Nanobody edits against the cysteine protease Prp: guess first, then read on

The target is the ribosomal processing cysteine protease Prp from Clostridia, possibly only one domain of it.

Target sequence: MTRITLFRSRSHAIGFEAEGHTGYAEEGSDIVCAAISALTQGAVIGLKEVIGLEIALDISDGYMYCMLPKKISAAQQHDAELILNTMAASIASLAETNGDYIKLTDREV

Starting nanobody, numbered straight along the chain: EVQLVESGGGLVQAGGSLGLSCSASGLISDLAFMGWYRQAPGKQREFVARIYPYDITRYADTVKGRFTISRDNAKNTVYLQMNSLKPEDTAVYYCSSYEYGRDPYWGQGTLVTVSS

Structure prediction before any mutation:
């Protein structure tokens, strides 16, 4: 089971965490784990490399935490929200056909 | 430079509780995270708990439900409340401050011994 939490502040997406066990080595679950990894790492790349934000990251075995800096421009915030919401929507779509492997939630912080 | 000083370690009976604190001096980056690790004799240092902005917390599975990390931003101090202690929790506990892509800062450690 991979658990993804989208963090929100005043309803705006501001970050996420992803927690998954390496036990996804079983057939079938490897594809889901790879897809989630690509979507979450893709979001990090978009925020860090494409927008150029200095984001708060914690990436370790089976865990990822990502959070926007508190002081960003309105344009940067808009672009970052698009990336985060696209990632979350993509994960939600994946969960519709893989619900036994994926749990996506929102959390207001 | 950041300096981290742990305190609160000691000897406690199994089932007991103990609170650790970590005082930070110096400027901690907005991109850095405070946390706790531990190292038992002959074992590798292992993650215990971490606290992120907005008081988002993460725990190792082995301590979830028993340990609580918290922060007092005014005192630049992070706490680890340890309840329902087990002999397996015996270790040197280290406070850490680290930022992705940079070397972490470590405290000197505080010994916690849980007797059966």

In this document, structures and binding effects alike are inferred by computation, not observed in experiments.

What happens when two CDR2 residues of the starting design, the first current lead, are changed together: Y54K + R58G?
Prediction: this mutant is expected to reduce affinity by a large margin, so the starting design remains the lead. In it, the binder's Y54 packs on the target's I14, M67 and V109, while R58 packs on Y63. With both edits, the model no longer settles on a placement, so no new contacts can be read. A likely reason is that lysine and glycine give up the broad surfaces that did this packing, though the pair can't be separated.

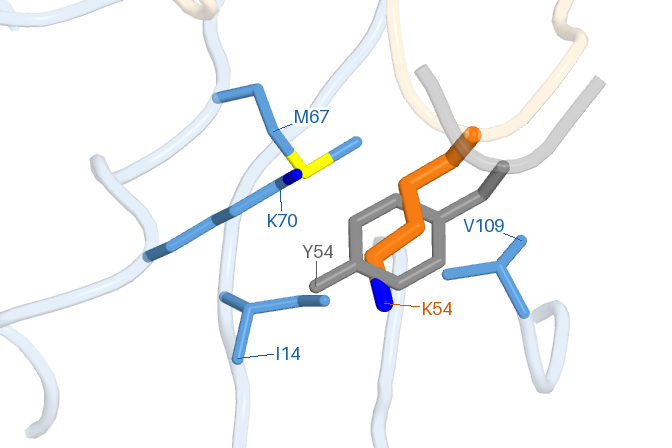
Y54K, with the old side chain in gray, the new one in orange and the target's I14, M67, K70 and V109 in blue. Dashes in these pictures mark polar contacts in a single prediction; the text follows the consensus of the predictions, so the two can differ.

What if one edit falls in CDR1 and one in CDR2: F33Y + R50I?
Prediction: this mutant outperforms the lead in silico and becomes the current lead. F33 packed on the target's A56, L57, D58 and Y65; Y33 keeps only D58 but adds a side-chain H-bond to the backbone of L57. R50 had a salt bridge with D58, and I50 hardly meets that residue. Nearby, the binder's L31 gains packing on I55 and P69, and the backbone of P53 H-bonds to Y65. The hydroxyl that phenylalanine lacks probably helps, but the gain belongs to the pair.

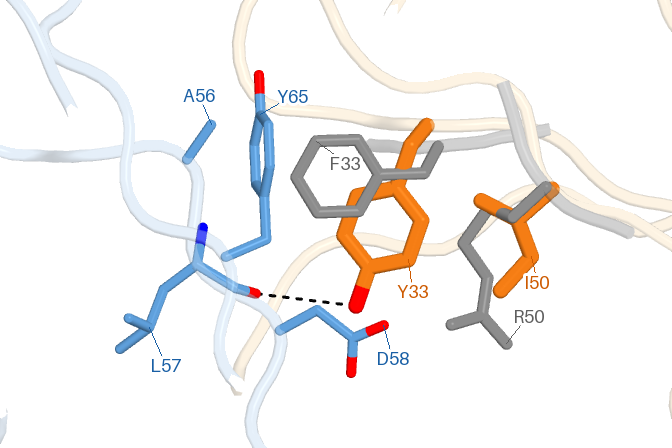
F33Y and R50I beside the target's A56, L57, D58 and Y65.

How does the new lead take two smaller CDR2 side chains, Y52S + Y54H?
Prediction: badly; the mutant is expected to be a much weaker binder, and the lead stands. Y52 H-bonds to the target's D58 and packs on D58, Y63 and Y65. Y54 packs on I14, M67, K70 and V109. The edited pair yields no dependable pose. Serine has no ring and histidine a smaller one, so lost aromatic surface is a reasonable inference, with the blame shared between them.

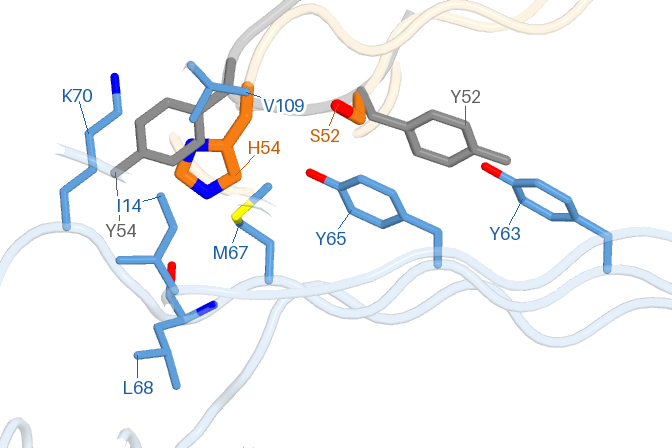
Y52S and Y54H laid onto the earlier design's pose, near the target's I14, Y63, Y65, M67, L68, K70 and V109.

Does the lead tolerate a polar residue in CDR1 and a greasy one in CDR2, L31N + Y52L?
Prediction: the combination is predicted to be strongly deleterious, and the lead is unchanged. L31 had been packing on the target's E54, I55, A56 and P69, and Y52 on D58, Y63 and Y65, with an H-bond to D58. The model cannot place the mutant reliably. Leucine can neither make that H-bond nor offer a ring, which may matter here; what L31N contributes is unclear.

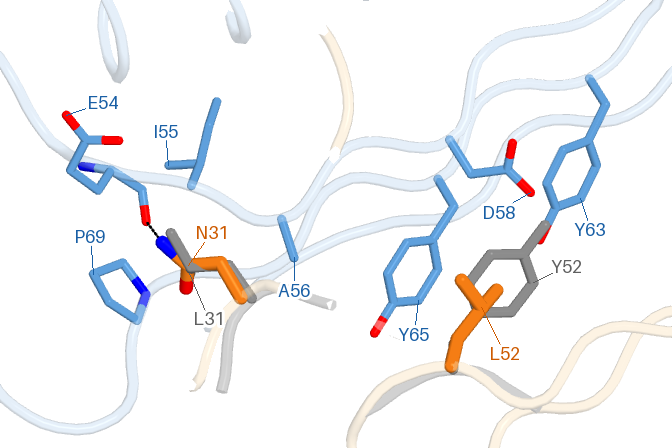
L31N and Y52L near the target's E54, I55, A56, D58, Y63, Y65 and P69.

What do two bulky CDR1 residues do, D30W + Y33R?
Prediction: the mutant underperforms in silico by a wide margin and is not carried forward. This time the pose is readable. W30 packs on the target's P69 and K70, where D30 made no steady contact, and R33 forms a salt bridge with D58. In exchange, Y33's H-bond to the backbone of L57 goes, L31 loses P69, and the binder's R58 loses its own salt bridge with D58. One arginine seems to replace another at the same acid, leaving little net gain.

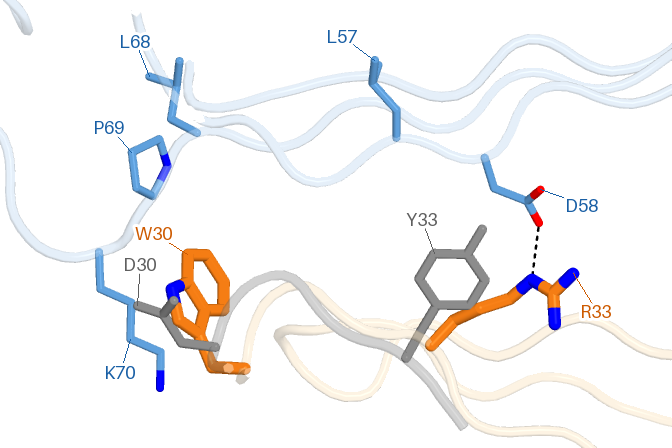
D30W and Y33R near the target's L57, D58, L68, P69 and K70.

Can a subtle CDR1 edit be paired with a drastic CDR2 one, L31I + Y54S?
Prediction: affinity is expected to fall sharply, and the lead stays. L31 packs on the target's E54, I55, A56 and P69; Y54 covers I14, M67, K70 and V109. Neither set survives in a trustworthy pose. Isoleucine is close to leucine in size and character, so the loss of tyrosine's large ring is the likelier culprit, though this mutant doesn't isolate it.

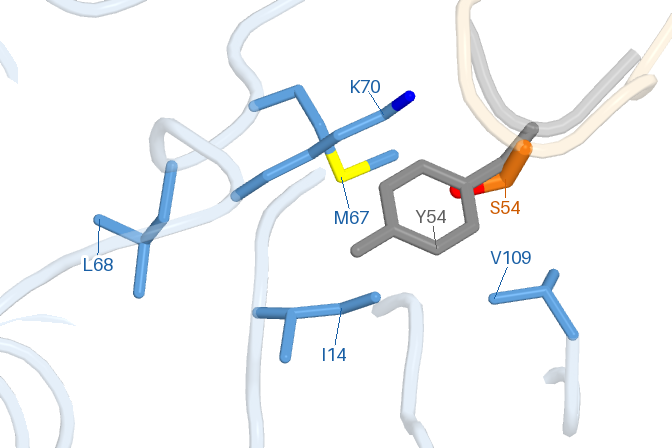
Y54S near the target's I14, M67, L68, K70 and V109.

What if the greasy side chain in CDR1 moves one place along, D30L + L31G?
Prediction: this mutant is expected to be a weaker binder, though the drop is not among the large ones. The lead holds. L30 now packs on the target's E54, while G31 only grazes E54, I55, A56 and L57, most of which L31 had packed against. The binder's P53 picks up A56. Glycine has no side chain to pack with, and the new leucine apparently doesn't make up for it.

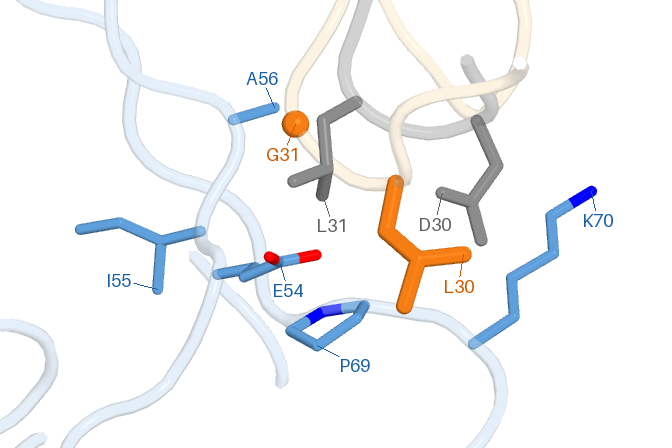
D30L and L31G near the target's E54, I55, A56, P69 and K70.

How do two CDR2 edits, Y54H + R58N, fare?
Prediction: they are predicted to be highly deleterious together, so the lead is kept. Y54 packs on the target's I14, M67, K70 and V109. R58 holds a salt bridge with D58 and packs on Y63. The mutant has no well-defined placement. Asparagine carries no charge to pair with D58, and histidine has less aromatic surface than tyrosine; either could contribute.

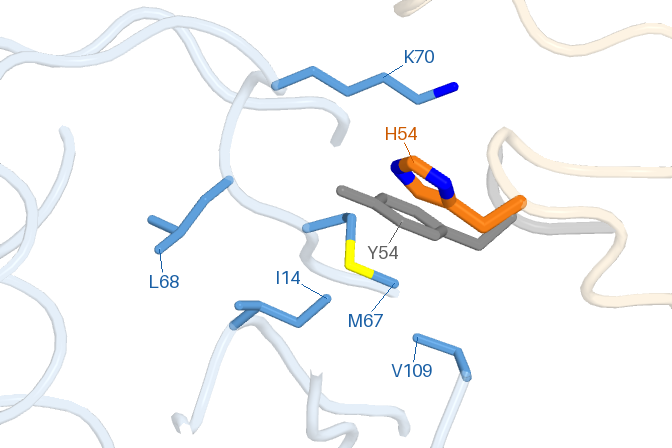
Y54H laid onto the earlier design's pose, near the target's I14, M67, L68, K70 and V109.

What follows from a CDR1 proline and a CDR2 leucine, Y33P + Y52L?
Prediction: a far weaker binder is expected, and the lead does not change. Y33 H-bonds to the backbone of the target's L57 and packs on D58; Y52 H-bonds to D58 and packs on D58, Y63 and Y65. No reliable interface remains to compare. Neither replacement has a hydroxyl or an aromatic ring, a plausible shared cause.

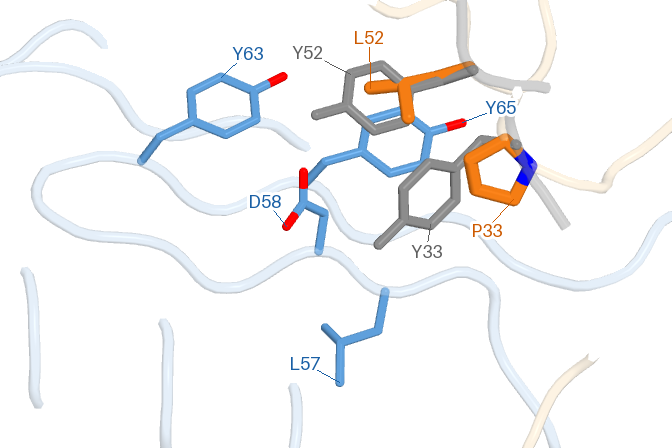
Y33P and Y52L laid onto the earlier design's pose, near the target's L57, D58, Y63 and Y65.

Would the lead accept two hydrophobic swaps in CDR2, I50P + I56L?
Prediction: the mutant underperforms in silico, plainly but not drastically, and is dropped. P50 has no steady contact, where I50 had only a light touch on the target's D58. L56 keeps F7, gives up Y65, and adds R107 and V109. Elsewhere L31 loses A56, Y52 loses Y63, and the backbone of P53 loses its H-bond to Y65. Proline's rigidity may disturb the loop, but the contacts don't prove it.

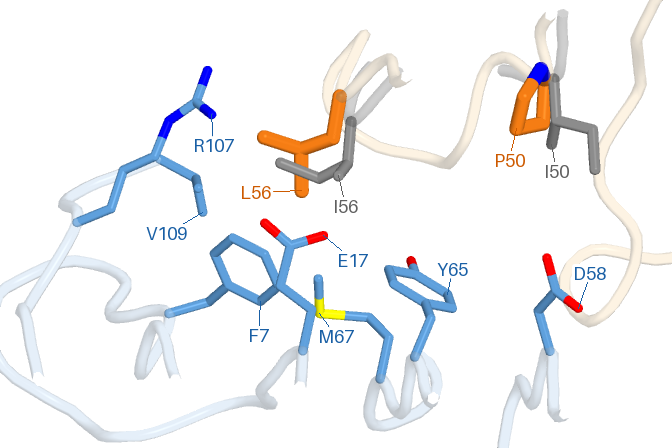
I50P and I56L near the target's F7, E17, D58, Y65, M67, R107 and V109.

Is threonine a workable stand-in in CDR2, as in Y54T + R58G?
Prediction: the pair is expected to reduce affinity greatly, and the lead remains. At stake are Y54's packing on the target's I14, M67, K70 and V109, and R58's salt bridge with D58 and packing on Y63. The model finds no firm pose. Threonine is much smaller than tyrosine, and glycine has neither charge nor side chain, so both losses may count.

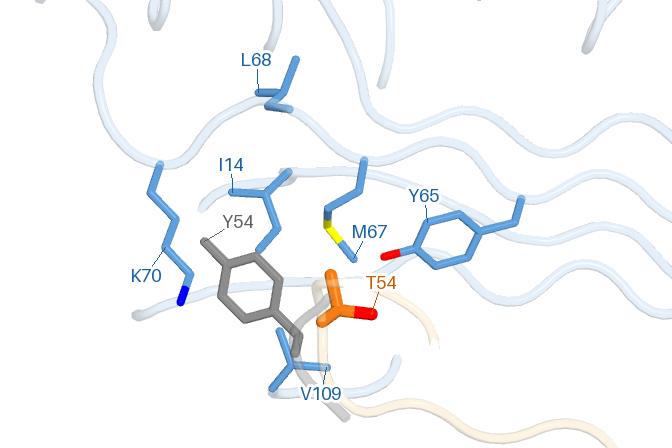
Y54T laid onto the earlier design's pose, near the target's I14, Y65, M67, L68, K70 and V109.

What does an acid in CDR1 do alongside a small CDR2 change, Y33E + I56L?
Prediction: this mutant is predicted to be markedly deleterious; the lead stays put. E33 still packs on the target's D58, but its negative charge now sits close to that residue's own, and the H-bond to the backbone of L57 is gone. L56 keeps F7 and loses Y65, while the binder's Y100 loses I59. Repulsion between like charges is the most likely reason, with I56L perhaps adding to it.

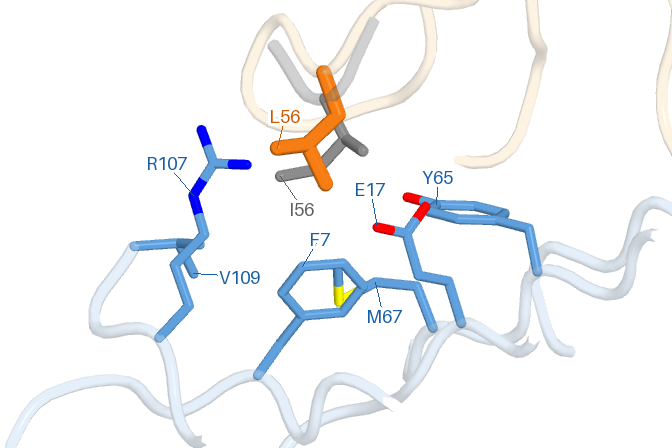
I56L near the target's F7, E17, Y65, M67, R107 and V109.

Can smaller or more flexible side chains replace two tyrosines, Y33T + Y52M?
Prediction: much weaker binding is expected, and the lead is retained. T33 H-bonds to and packs on the target's Y65, leaving L57 and D58. M52 packs only on Y65, giving up D58 and Y63. The binder's I56 gains M67 and V109, but Y54 loses V109, and P53 loses both its packing on Y65 and its backbone H-bond there. Methionine cannot replace tyrosine's H-bond to D58, a probable part of the cost.

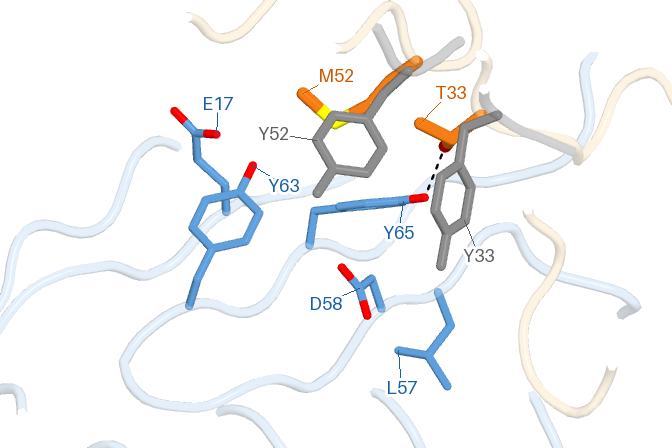
Y33T and Y52M near the target's E17, L57, D58, Y63 and Y65.

What about a positive charge in CDR1 and a small polar residue in CDR2, L31R + Y52S?
Prediction: the mutant falls far behind the lead in silico, and the lead is kept. L31 packs on the target's E54, I55, A56 and P69; Y52 packs on D58, Y63 and Y65 and H-bonds to D58. The new interface can't be resolved with confidence. Serine lacks tyrosine's ring, which may explain much of the loss, but the effect of R31 alone is unknown.

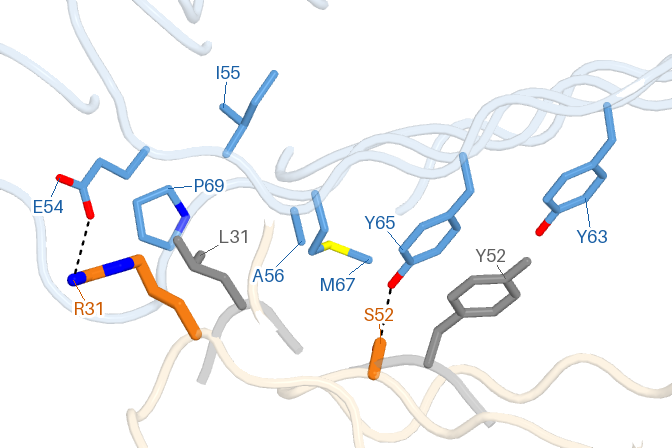
L31R and Y52S near the target's E54, I55, A56, Y63, Y65, M67 and P69.

What if CDR1 receives an acid and CDR3 an asparagine, L31D + Y98N?
Prediction: the pair is expected to enhance affinity, and this mutant becomes the current lead. D31 keeps packing on the target's P69, drops E54, I55 and A56, and gains a side-chain H-bond to the backbone of K70. Position 98 has no steady contact before or after. The binder's I56 gains V109 and Y100 gains E54, while Y52 loses Y63 and P53 loses Y65. The polar link to K70, which leucine cannot make, may help; the role of Y98N is unexplained.

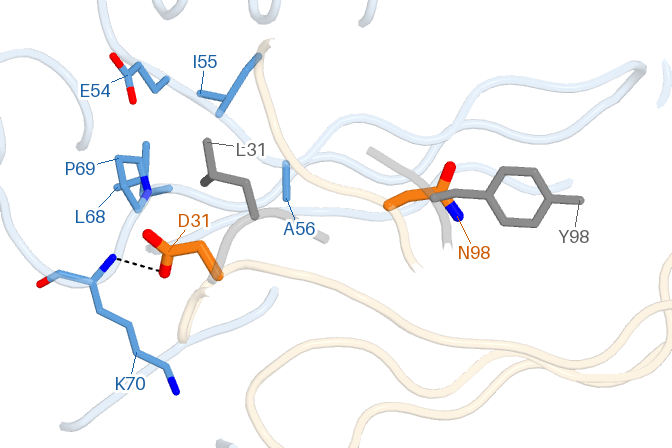
L31D and Y98N near the target's E54, I55, A56, L68, P69 and K70.

Can the new lead spare some bulk in CDR2 and CDR3, I56A + Y100N?
Prediction: no; a large drop in affinity is expected, and the lead stands. I56 packed on the target's F7 and V109, whereas A56 only skims F7, E17, Y65 and R107. Y100 packed on E54; N100 instead H-bonds to the backbone of I55. D31 also loses its H-bond to the backbone of K70. Alanine is probably too small to fill isoleucine's place, though Y100N may share the blame.

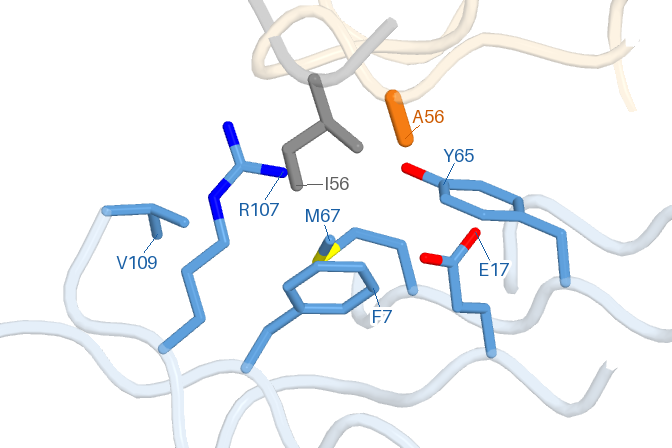
I56A near the target's F7, E17, Y65, M67, R107 and V109.

How does CDR2 respond to two hydrophobic residues, I50F + R58I?
Prediction: the mutant is expected to be a far weaker binder and is set aside. I50 scarcely touches the target's D58, but R58 makes a salt bridge with it and packs on Y63. The edited loop gets no dependable placement. Isoleucine cannot pair with D58's charge, a likely cost, and the larger ring at position 50 may add to it.

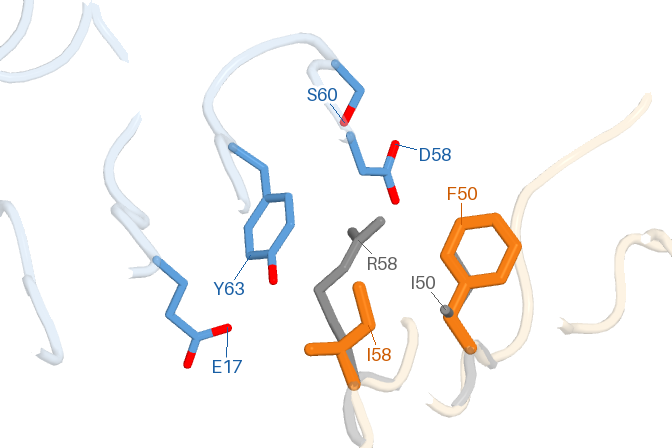
I50F and R58I laid onto the earlier design's pose, near the target's E17, D58, S60 and Y63.

What do two modest edits do, D30E in CDR1 + P53S in CDR2?
Prediction: together they are predicted to be beneficial, and the mutant becomes the current lead. E30 packs on the target's K70, which D30 only brushed. S53 makes light contact with Y65, M67 and K70, much as P53 did with Y65 and K70. Glutamate's longer acidic side chain probably suits the positive lysine better; the contacts show no clear benefit from P53S.

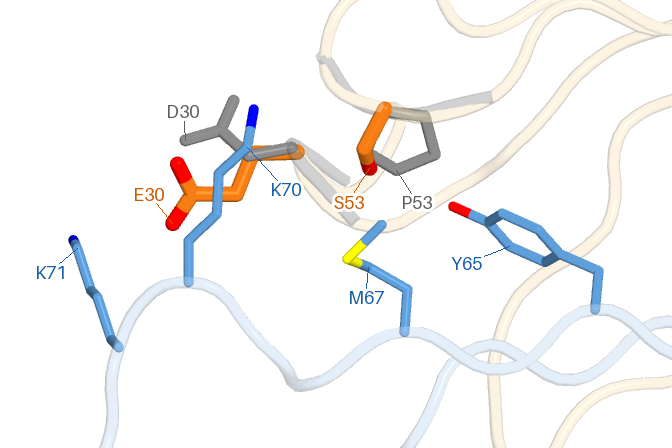
D30E and P53S near the target's Y65, M67, K70 and K71.

This last mutant is the overall best, predicted to be far stronger than the start, and it carries D30E, L31D, F33Y, R50I, P53S and Y98N.

Final sequence: EVQLVESGGGLVQAGGSLGLSCSASGLISEDAYMGWYRQAPGKQREFVAIIYSYDITRYADTVKGRFTISRDNAKNTVYLQMNSLKPEDTAVYYCSSNEYGRDPYWGQGTLVTVSS

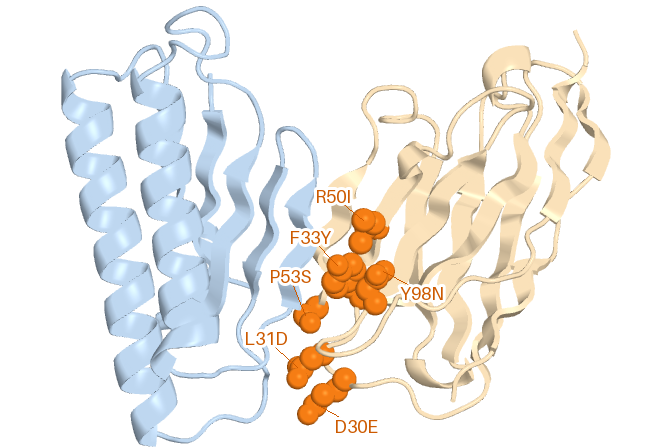
The whole final complex, with the target in pale blue, the binder in pale orange and the side chains that differ from the start as orange spheres.

What does this target want from a binder? The predictions favor a tyrosine-rich centre. Y54 packs on the target's I14, M67, K70 and V109, and every mutant with lysine, histidine, serine or threonine there does far worse. Y52 combines aromatic packing with an H-bond to D58; serine, leucine and methionine all appear in heavy losses. Because each of these edits came with a partner, the case for both tyrosines is strong but not isolated.

Around the target's D58, the predictions favor a positive charge at binder position 58 and tyrosine at 33. Mutants that replace R58 with glycine, asparagine or isoleucine all fall far behind. Y33 arrives in a winning pair, and arginine, proline, glutamate and threonine there all feature in large losses. A negative charge facing D58 looks especially unwise, while a second arginine may merely compete with R58.

Near the target's P69 and K70, acidic side chains at binder positions 30 and 31 look favorable: E30 packs on K70, and D31 H-bonds to its backbone. Isoleucine at 56 suits the patch around F7 and V109; mutants with leucine or alanine there do worse, always alongside another edit. Y100 packs on E54 and is best kept, though its one replacement was also paired.

Positions 50, 53 and 98 touch the target little or not at all. I50, S53 and N98 each came in with a winning pair, so their own value remains open. Above all, the predictions advise against trading the large tyrosines for small side chains, or removing the positive charge that pairs with D58.